A site made mostly of loops asks a binder to cover exposed aromatic and aliphatic side chains while also satisfying the backbone groups, hydroxyls and carboxylates between them. Burying the first kind is usually favorable, but burying the second without a partner is costly. The DUF4377 domain-containing protein from Prevotellaceae poses this problem, here to a helical minibinder of 77 residues. All structures and binding outcomes below are computed rather than measured.

Target sequence: MMTKYTFIVITLISFLFAGCTKEEDFDVTYKFIKKDTITVLSHKEYYFYPGTSIQSTNKGYVIVKRNMEKEIIPTIIGFDSIYEEGYEYLITVKISRPKQTMPDLYGDRYEYVRLVSKKKITN

Starting binder: ESLEQRGRREYNSIYREHKKLREKLESGEIPPEEALERLKEAANENAKELKGVPEHFRSNFLELVPQLYRMIKEKLQ

The two are predicted to dock like this:
């Protein structure tokens, strides 16, 4: 009889502990992929939220990769205070990817490392 | 309050908002068409709320949107 009550108490404690540790936050863990050099164009463009057809009311950076692929990315961490419209930048970035992969997500995180060159774009 | 503390607070609020919307969709309280419209409005408002906070919170937020969007799209089909 004592064993049954002990098991019940342990089970109830576990249930309460699980409820008390309820996750209120969602944090994405990232895995480093590479450093790369990219061009950031002199204008920003509207983008779709990644993996969706929902268009953002905010603009993102227009980048050109080494393979000449053009992409609009919402953020480059550490670059907002540096970027000025009207200038084209060549920058080194650190690229990482979420460890929690979803089949249809392109969740690469771009982090500014250093400025390679800055060129004013005249019309 | 530090920028990190403010960013954490804003992000936690956004996360709870997305969780509540998910729960309403899963319970059937709202249809998937309405959940899509609410997600669209919330995403754009949330992006504004994260302006000026440390940028990693904005990156984390951007991962929330497609998760709920996929759930909605599955129910629309």
């Amino acid at each position: 009889m004592m064993t049954k009550y002990t098991f019940i108490v342990i089970t109830l404690i576990s249930f309460l502990f699980a409820g008390c540790t309820k996750e209120e936050d969602f944090d994405v863990t990232y895995k480093f992929i590479k450093k790369d050099t990219i061009t950031v164009l002199s204008h920003k463009e509207y983008y779709f939220y990644p993996g969706t057809s929902i268009q953002s009311t905010n603009k993102g950076y227009v980048i050109v990769k080494r393979n000449m692929e053009k992409e609009i990315i919402p953020t480059i961490i550490g670059f907002d205070s540096i970027y000025e419209e009207g200038y084209e930048y060549l920058i080194t970035v650190k690229i990482s990817r979420p460890k929690q992969t979803m089949p249809d997500l392109y969740g690469d995180r771009y982090e500014y490392v250093r400025l390679v060159s800055k060129k004013k774009i005249t019309n | 309050e530090s920028l990190e503390q403010r960013g954490r607070r804003e992000y936690n609020s956004i996360y709870r908002e997305h969780k509540k919307l998910r729960e309403k969709l899963e319970s059937g309280e709202i249809p998937p068409e309405e959940a899509l419209e609410r997600l669209k409005e919330a995403a754009n408002e949330n992006a504004k709320e994260l302006k000026g906070v440390p940028e990693h919170f904005r990156s984390n937020f951007l991962e929330l949107v497609p998760q709920l969007y996929r759930m909605i799209k599955e129910k629309l089909q």

At the start, binder helix 1 lies against target F26 and its acidic neighbors. Helix 2 meets the target loop carrying Y49 and I54, and helix 3 runs from target D80 across to that same loop. Each design is made from the running best and compared with it.

## Design 1: position 39

Substituting L to W at position 39 weakens predicted binding. The leucine, in helix 2, rests against target I54. With tryptophan the binder cannot be placed reliably, so crowding by the larger ring is only a possible explanation.

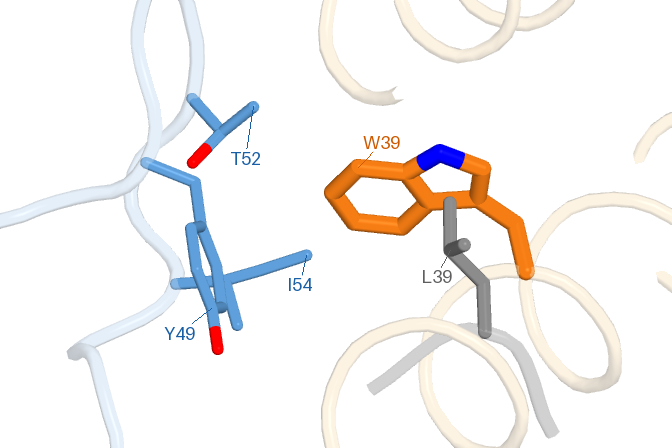
L to W at position 39, with the old side chain in gray, the new one in orange, and target Y49, T52 and I54 in blue. These views use one predicted model apiece and draw its polar contacts as dashes; the discussion ignores those that don't recur across predictions.

## Design 2: position 55

With E to R at position 55, the modelled interaction gets much weaker. This helix 3 glutamate touches target I77 and D80 and hydrogen bonds to the backbone of G78. A positive charge might seem a better neighbor for D80, but no dependable binding geometry emerges. The glutamate's local fit may matter more than the repulsion.

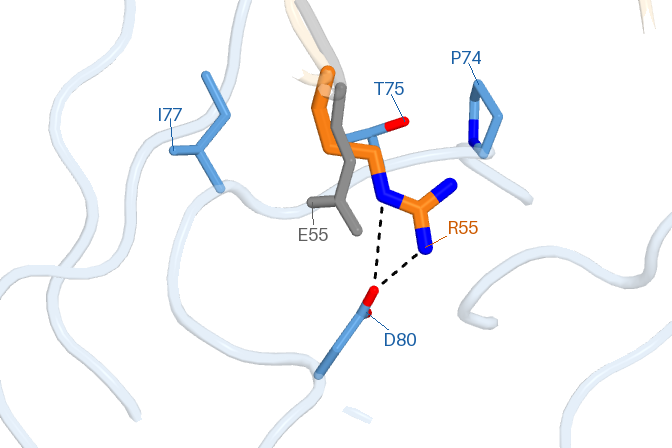
E to R at position 55 with target P74, T75, I77 and D80, the old binder overlaid on the new pose.

## Design 3: position 15

Predicted binding is much stronger after Y to A at position 15. Alanine, in helix 1, still contacts target F26, as tyrosine does. Elsewhere, binder K19 gains a salt bridge to target E24, binder N60 a hydrogen bond to target Y30, and binder E63 a contact with target P98. Removing the bulky ring probably lets the binder settle more closely. This design becomes the running best.

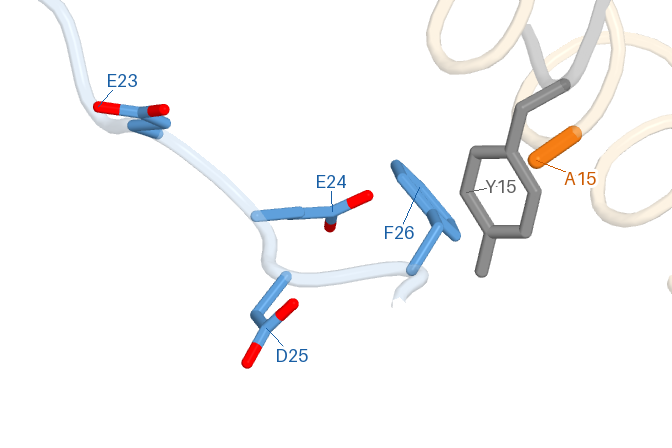
Y to A at position 15, beside target E23, E24, D25 and F26.

## Design 4: positions 40 and 44

Pairing K to M at position 40 with N to T at position 44 makes predicted binding far weaker. In helix 2, K40 leans on target I54, while N44 hydrogen bonds to target Y49 and the backbone of Q55 and T57. Threonine may be too short to reproduce those bonds, but the new complex is uncertain and neither substitution is tested alone.

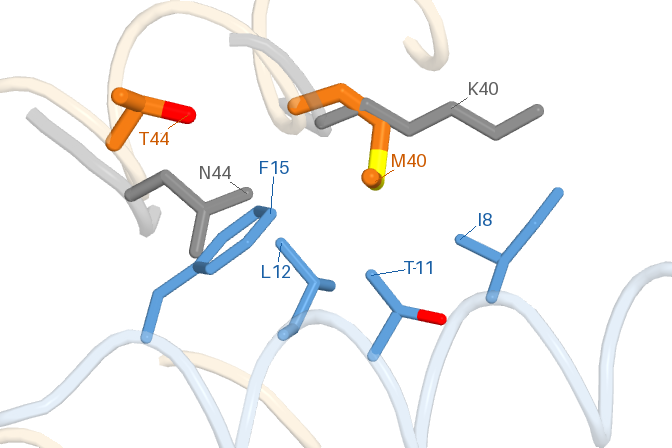
K to M at position 40 and N to T at position 44 with target I8, T11, L12 and F15, the old binder overlaid on the new pose.

## Design 5: position 19

The modelled interaction gets weaker with K to Y at position 19. This helix 1 position trades its salt bridge with target E24 for packing against target F26, and binder F61 loses contact with target Y49. The aromatic contact apparently does not repay those losses.

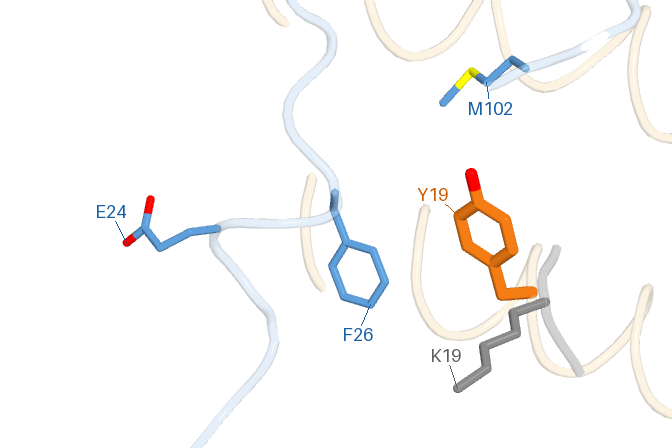
K to Y at position 19, with target E24, F26 and M102.

## Design 6: positions 44 and 59

This design combines N to E at position 44 with S to N at position 59, and predicted binding is much weaker. Binder S59, in helix 3, only grazes the target, whereas N44 is hydrogen bonded into the target's Y49 loop. Glutamate cannot donate hydrogen bonds as an amide does, which may contribute, but without a trustworthy structure the cause stays open.

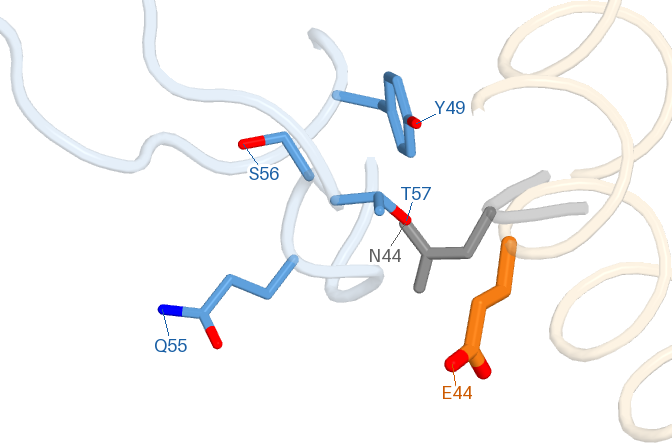
N to E at position 44, with target Y49, Q55, S56 and T57.

## Design 7: position 19

Changing K to R at position 19 gives weaker predicted binding. Although arginine keeps the positive charge, it lies against target F26 instead of pairing with E24. Tyrosine makes the same trade, suggesting that lysine's value lies in actually forming the salt bridge.

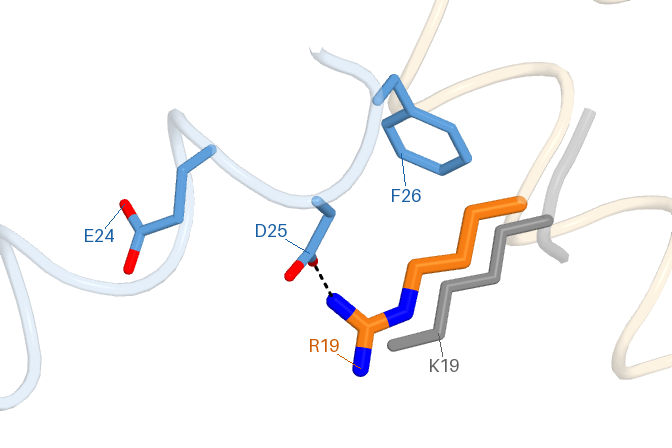
K to R at position 19, near target E24, D25 and F26.

## Design 8: positions 47 and 48

With A to M at position 47 and K to E at position 48, the modelled interaction gets stronger. The helix 2 alanine scarcely reaches target Y49 and N58, while methionine packs against both. Binder P66 also gains contacts with target G51 and Y106, though binder F61 loses target Y49. Position 48 has no lasting target contact before or after, so filling space at 47 is a plausible explanation, but its effect is not isolated. Both substitutions join the running best.

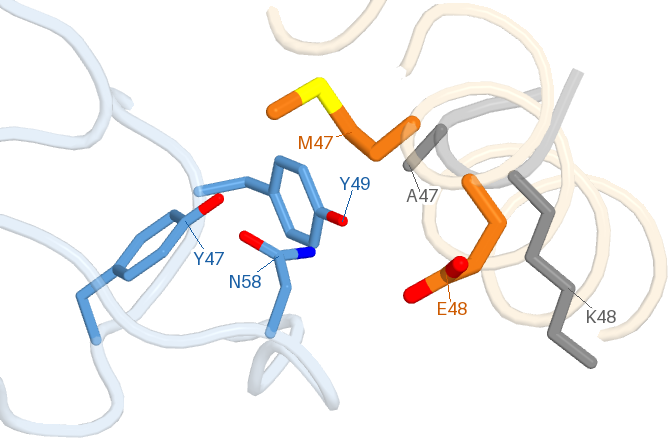
A to M at position 47 and K to E at position 48, with target Y47, Y49 and N58.

## Design 9: position 62

Predicted binding is far weaker with L to R at position 62. The helix 3 leucine spans target Y49 and P74, while arginine touches P50 and P74. Binder N44 also loses its packing against target Y49 and a hydrogen bond to T57, and binder R58 loses target T75. A long, charged side chain seems to unsettle this nonpolar patch and its surroundings.

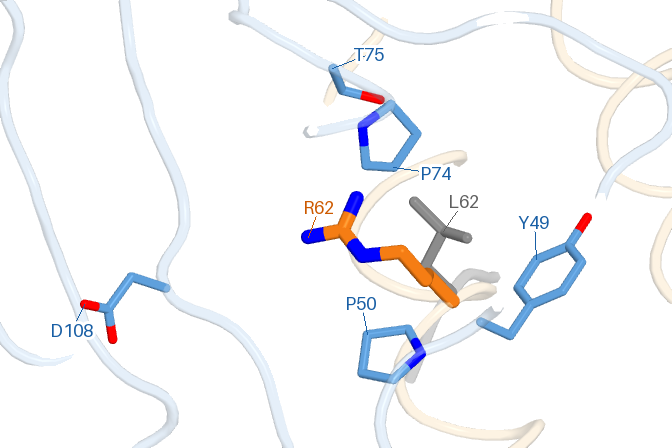
L to R at position 62, with target Y49, P50, P74, T75 and D108.

## Design 10: position 8

Substituting R to Y at position 8 weakens the modelled interaction. Arginine forms a salt bridge with target D27, and tyrosine finds no stable partner. Along helix 1, Y11 and N12 lose interactions with target F26, and K19 loses target E24. Despite some new contacts from helix 3, the result suggests that R8 helps hold helix 1 against this acidic stretch.

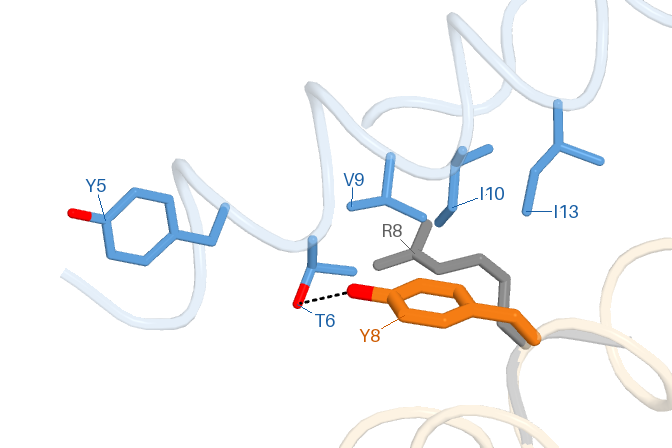
R to Y at position 8 with target Y5, T6, V9, I10 and I13, the old binder overlaid on the new pose.

## Design 11: positions 47 and 60

Together, M to R at position 47 and N to S at position 60 leave predicted binding much weaker. Arginine keeps the contact with target N58 but gives up Y49. Serine only brushes target V28 and Y30, where asparagine packs against the first and hydrogen bonds to the second. Either loss, or both, could account for the drop.

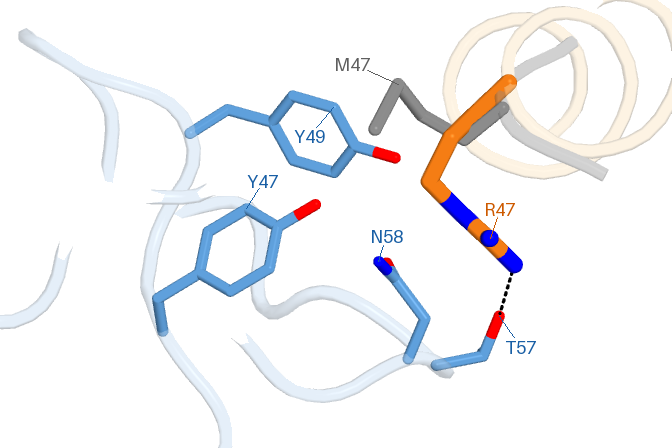
M to R at position 47, near target Y47, Y49, T57 and N58.

## Design 12: position 69

After Y to L at position 69, the modelled interaction gets far weaker. The helix 3 tyrosine covers target T52 and I54 and hydrogen bonds to both the side chain and backbone of S53. Leucine retains only the T52 contact. This loop appears to need the reach and polar tip of tyrosine as well as a hydrophobic surface.

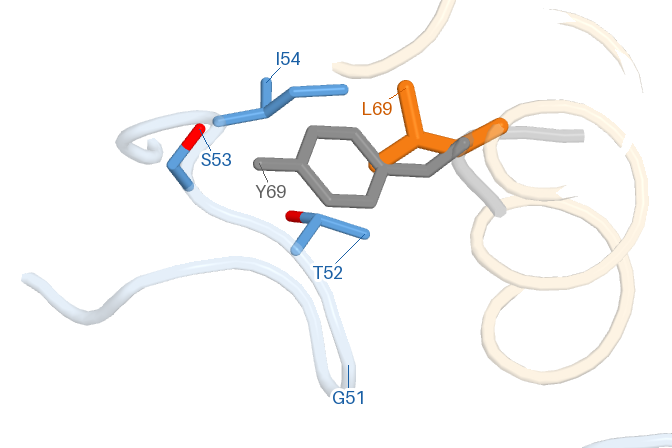
Y to L at position 69, beside target G51, T52, S53 and I54.

## Design 13: position 65

The substitution V to N at position 65 makes predicted binding much weaker. Valine, in helix 3, sits only lightly against target Y49, T52 and I54, and the asparagine design has no reliable placement, so the contacts do not explain the size of the loss. One possibility is that an amide sheds water here without finding a partner.

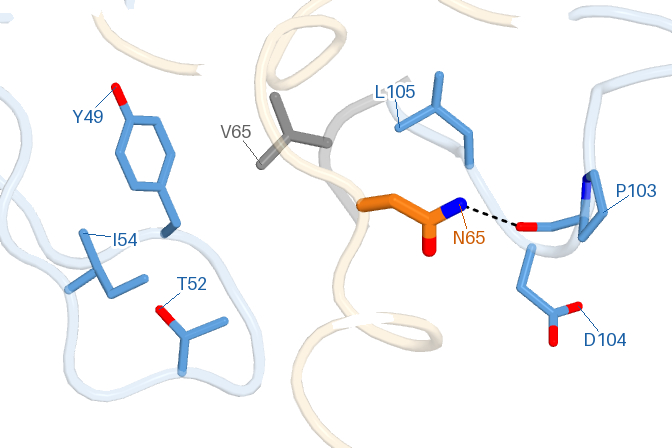
V to N at position 65, with target Y49, T52, I54 and L105.

## Design 14: positions 44 and 58

Predicted binding is weaker when N to E at position 44 accompanies R to K at position 58. Lysine preserves arginine's contact with target T75 and its salt bridge to D80. Glutamate still touches target T57 but loses all the hydrogen bonds of asparagine. Binder A43 also loses its backbone hydrogen bond to target Y49, and binder R70 its salt bridge to target D104. The contacts point toward position 44, although the pairing prevents a firm assignment.

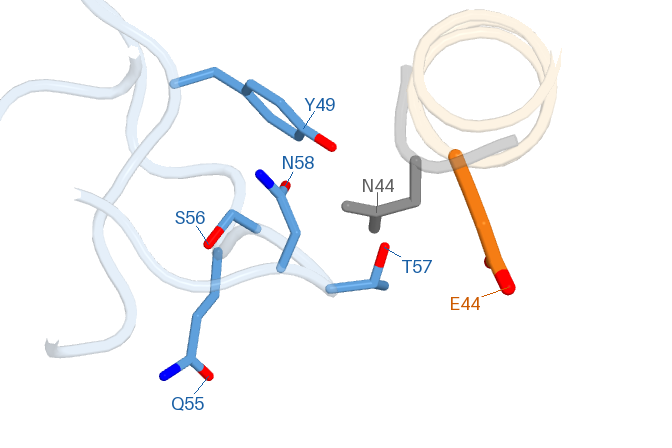
N to E at position 44, near target Y49, Q55, S56, T57 and N58.

## Design 15: position 55

With E to N at position 55, predicted binding is much weaker. Asparagine replaces the repulsion from target D80 with a hydrogen bond, but it loses the bond to the backbone of target G78. The distant salt bridge from binder K19 to target E24 also disappears. As with arginine, relieving the like charges brings no net gain, perhaps because glutamate's length and charge together suit this loop.

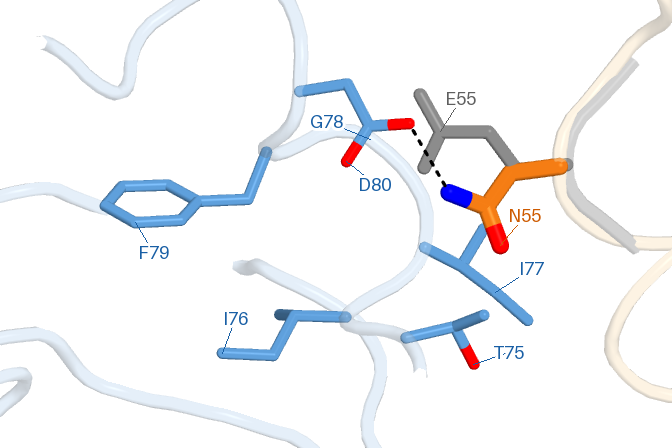
E to N at position 55, with target T75, I77, G78 and D80.

## Design 16: position 63

Changing E to Q at position 63 strengthens the modelled interaction. Glutamine, in helix 3, keeps the contact with target P98 and drops V28, while binder N44 loses its bond to the backbone of target Q55. These contacts do not explain the gain, though a neutral amide may cost less to bury beside proline than a carboxylate does. The substitution is carried into the running best.

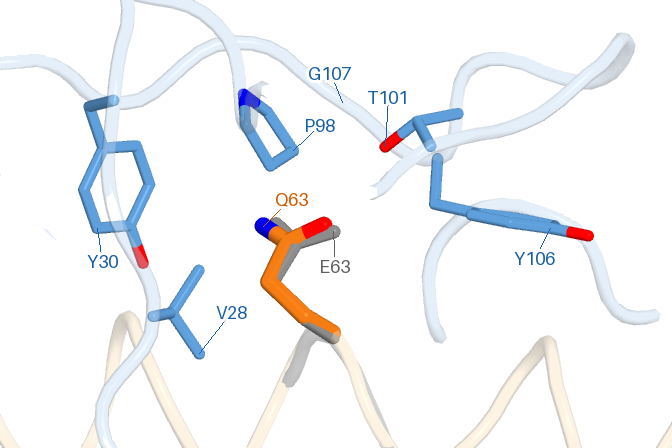
E to Q at position 63, with target V28, Y30, P98 and Y106.

## Design 17: positions 39 and 55

Combining L to F at position 39 with E to Q at position 55 gives far weaker predicted binding. Locally little is lost: phenylalanine still meets target I54, and glutamine keeps the bond to target G78 while adding one to D80. However, binder A43 loses its hydrogen bond to target Y49, and binder N44 its packing against target Y49 and S56. The ring may displace helix 2, or the charge at 55 may matter, and this design cannot separate the two.

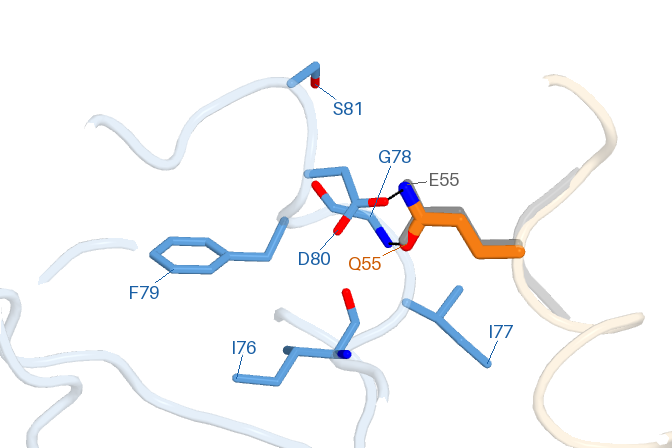
E to Q at position 55, beside target I77, G78, F79 and D80.

## Design 18: positions 40 and 62

The modelled interaction gets weaker with K to E at position 40 and L to D at position 62. Glutamate maintains the contact with target I54. Aspartate keeps target P74 and hydrogen bonds to T75, but both it and binder M47 lose target Y49. Several neighboring contacts are gained or lost as well. Uncovering Y49 would fit the arginine result at 62, though the charge reversal at 40 may contribute.

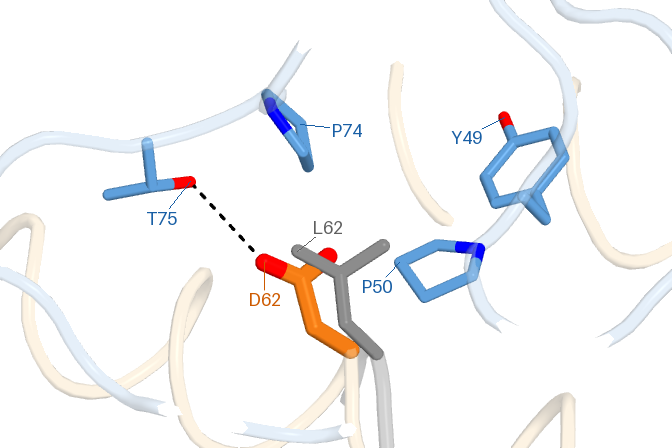
L to D at position 62, near target Y49, P50, P74 and T75.

## The overall best and what the target favors

Design 16 is the overall best, with much stronger predicted binding than the start and a confidently modelled interface. It carries Y to A at position 15, A to M at position 47, K to E at position 48 and E to Q at position 63.

Final binder: ESLEQRGRREYNSIAREHKKLREKLESGEIPPEEALERLKEAANENMEELKGVPEHFRSNFLQLVPQLYRMIKEKLQ

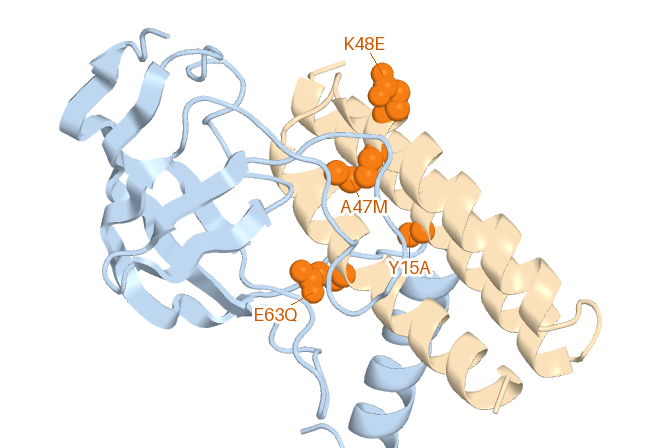
The whole final complex, with the target in pale blue, the binder in pale orange and the side chains that differ from the start as orange spheres.

The predictions favor a binder that covers target Y49 and I54 with aliphatic side chains, as binder L39, A43, M47, L62 and V65 do, and satisfies the same loop's polar groups through an amide at 44 and a tyrosine at 69. They disfavor aromatic bulk at 39, charge at 62 and an amide at 65.

On helix 1, they favor a small residue at 15 beside target F26, with arginine retained at 8 and lysine at 19 pairing with target E24. On helix 3, the best model has a neutral amide at 63, N60 bonded to target Y30, and R58 paired with target D80. Glutamate remains preferred at 55 despite the nearby like charge.

The preferences at 44, 47, 58 and 60 rest on paired substitutions and are less certain. Across the site, the predictions argue against trading an established salt bridge for extra packing, or removing an apparent repulsion without considering what else that side chain does.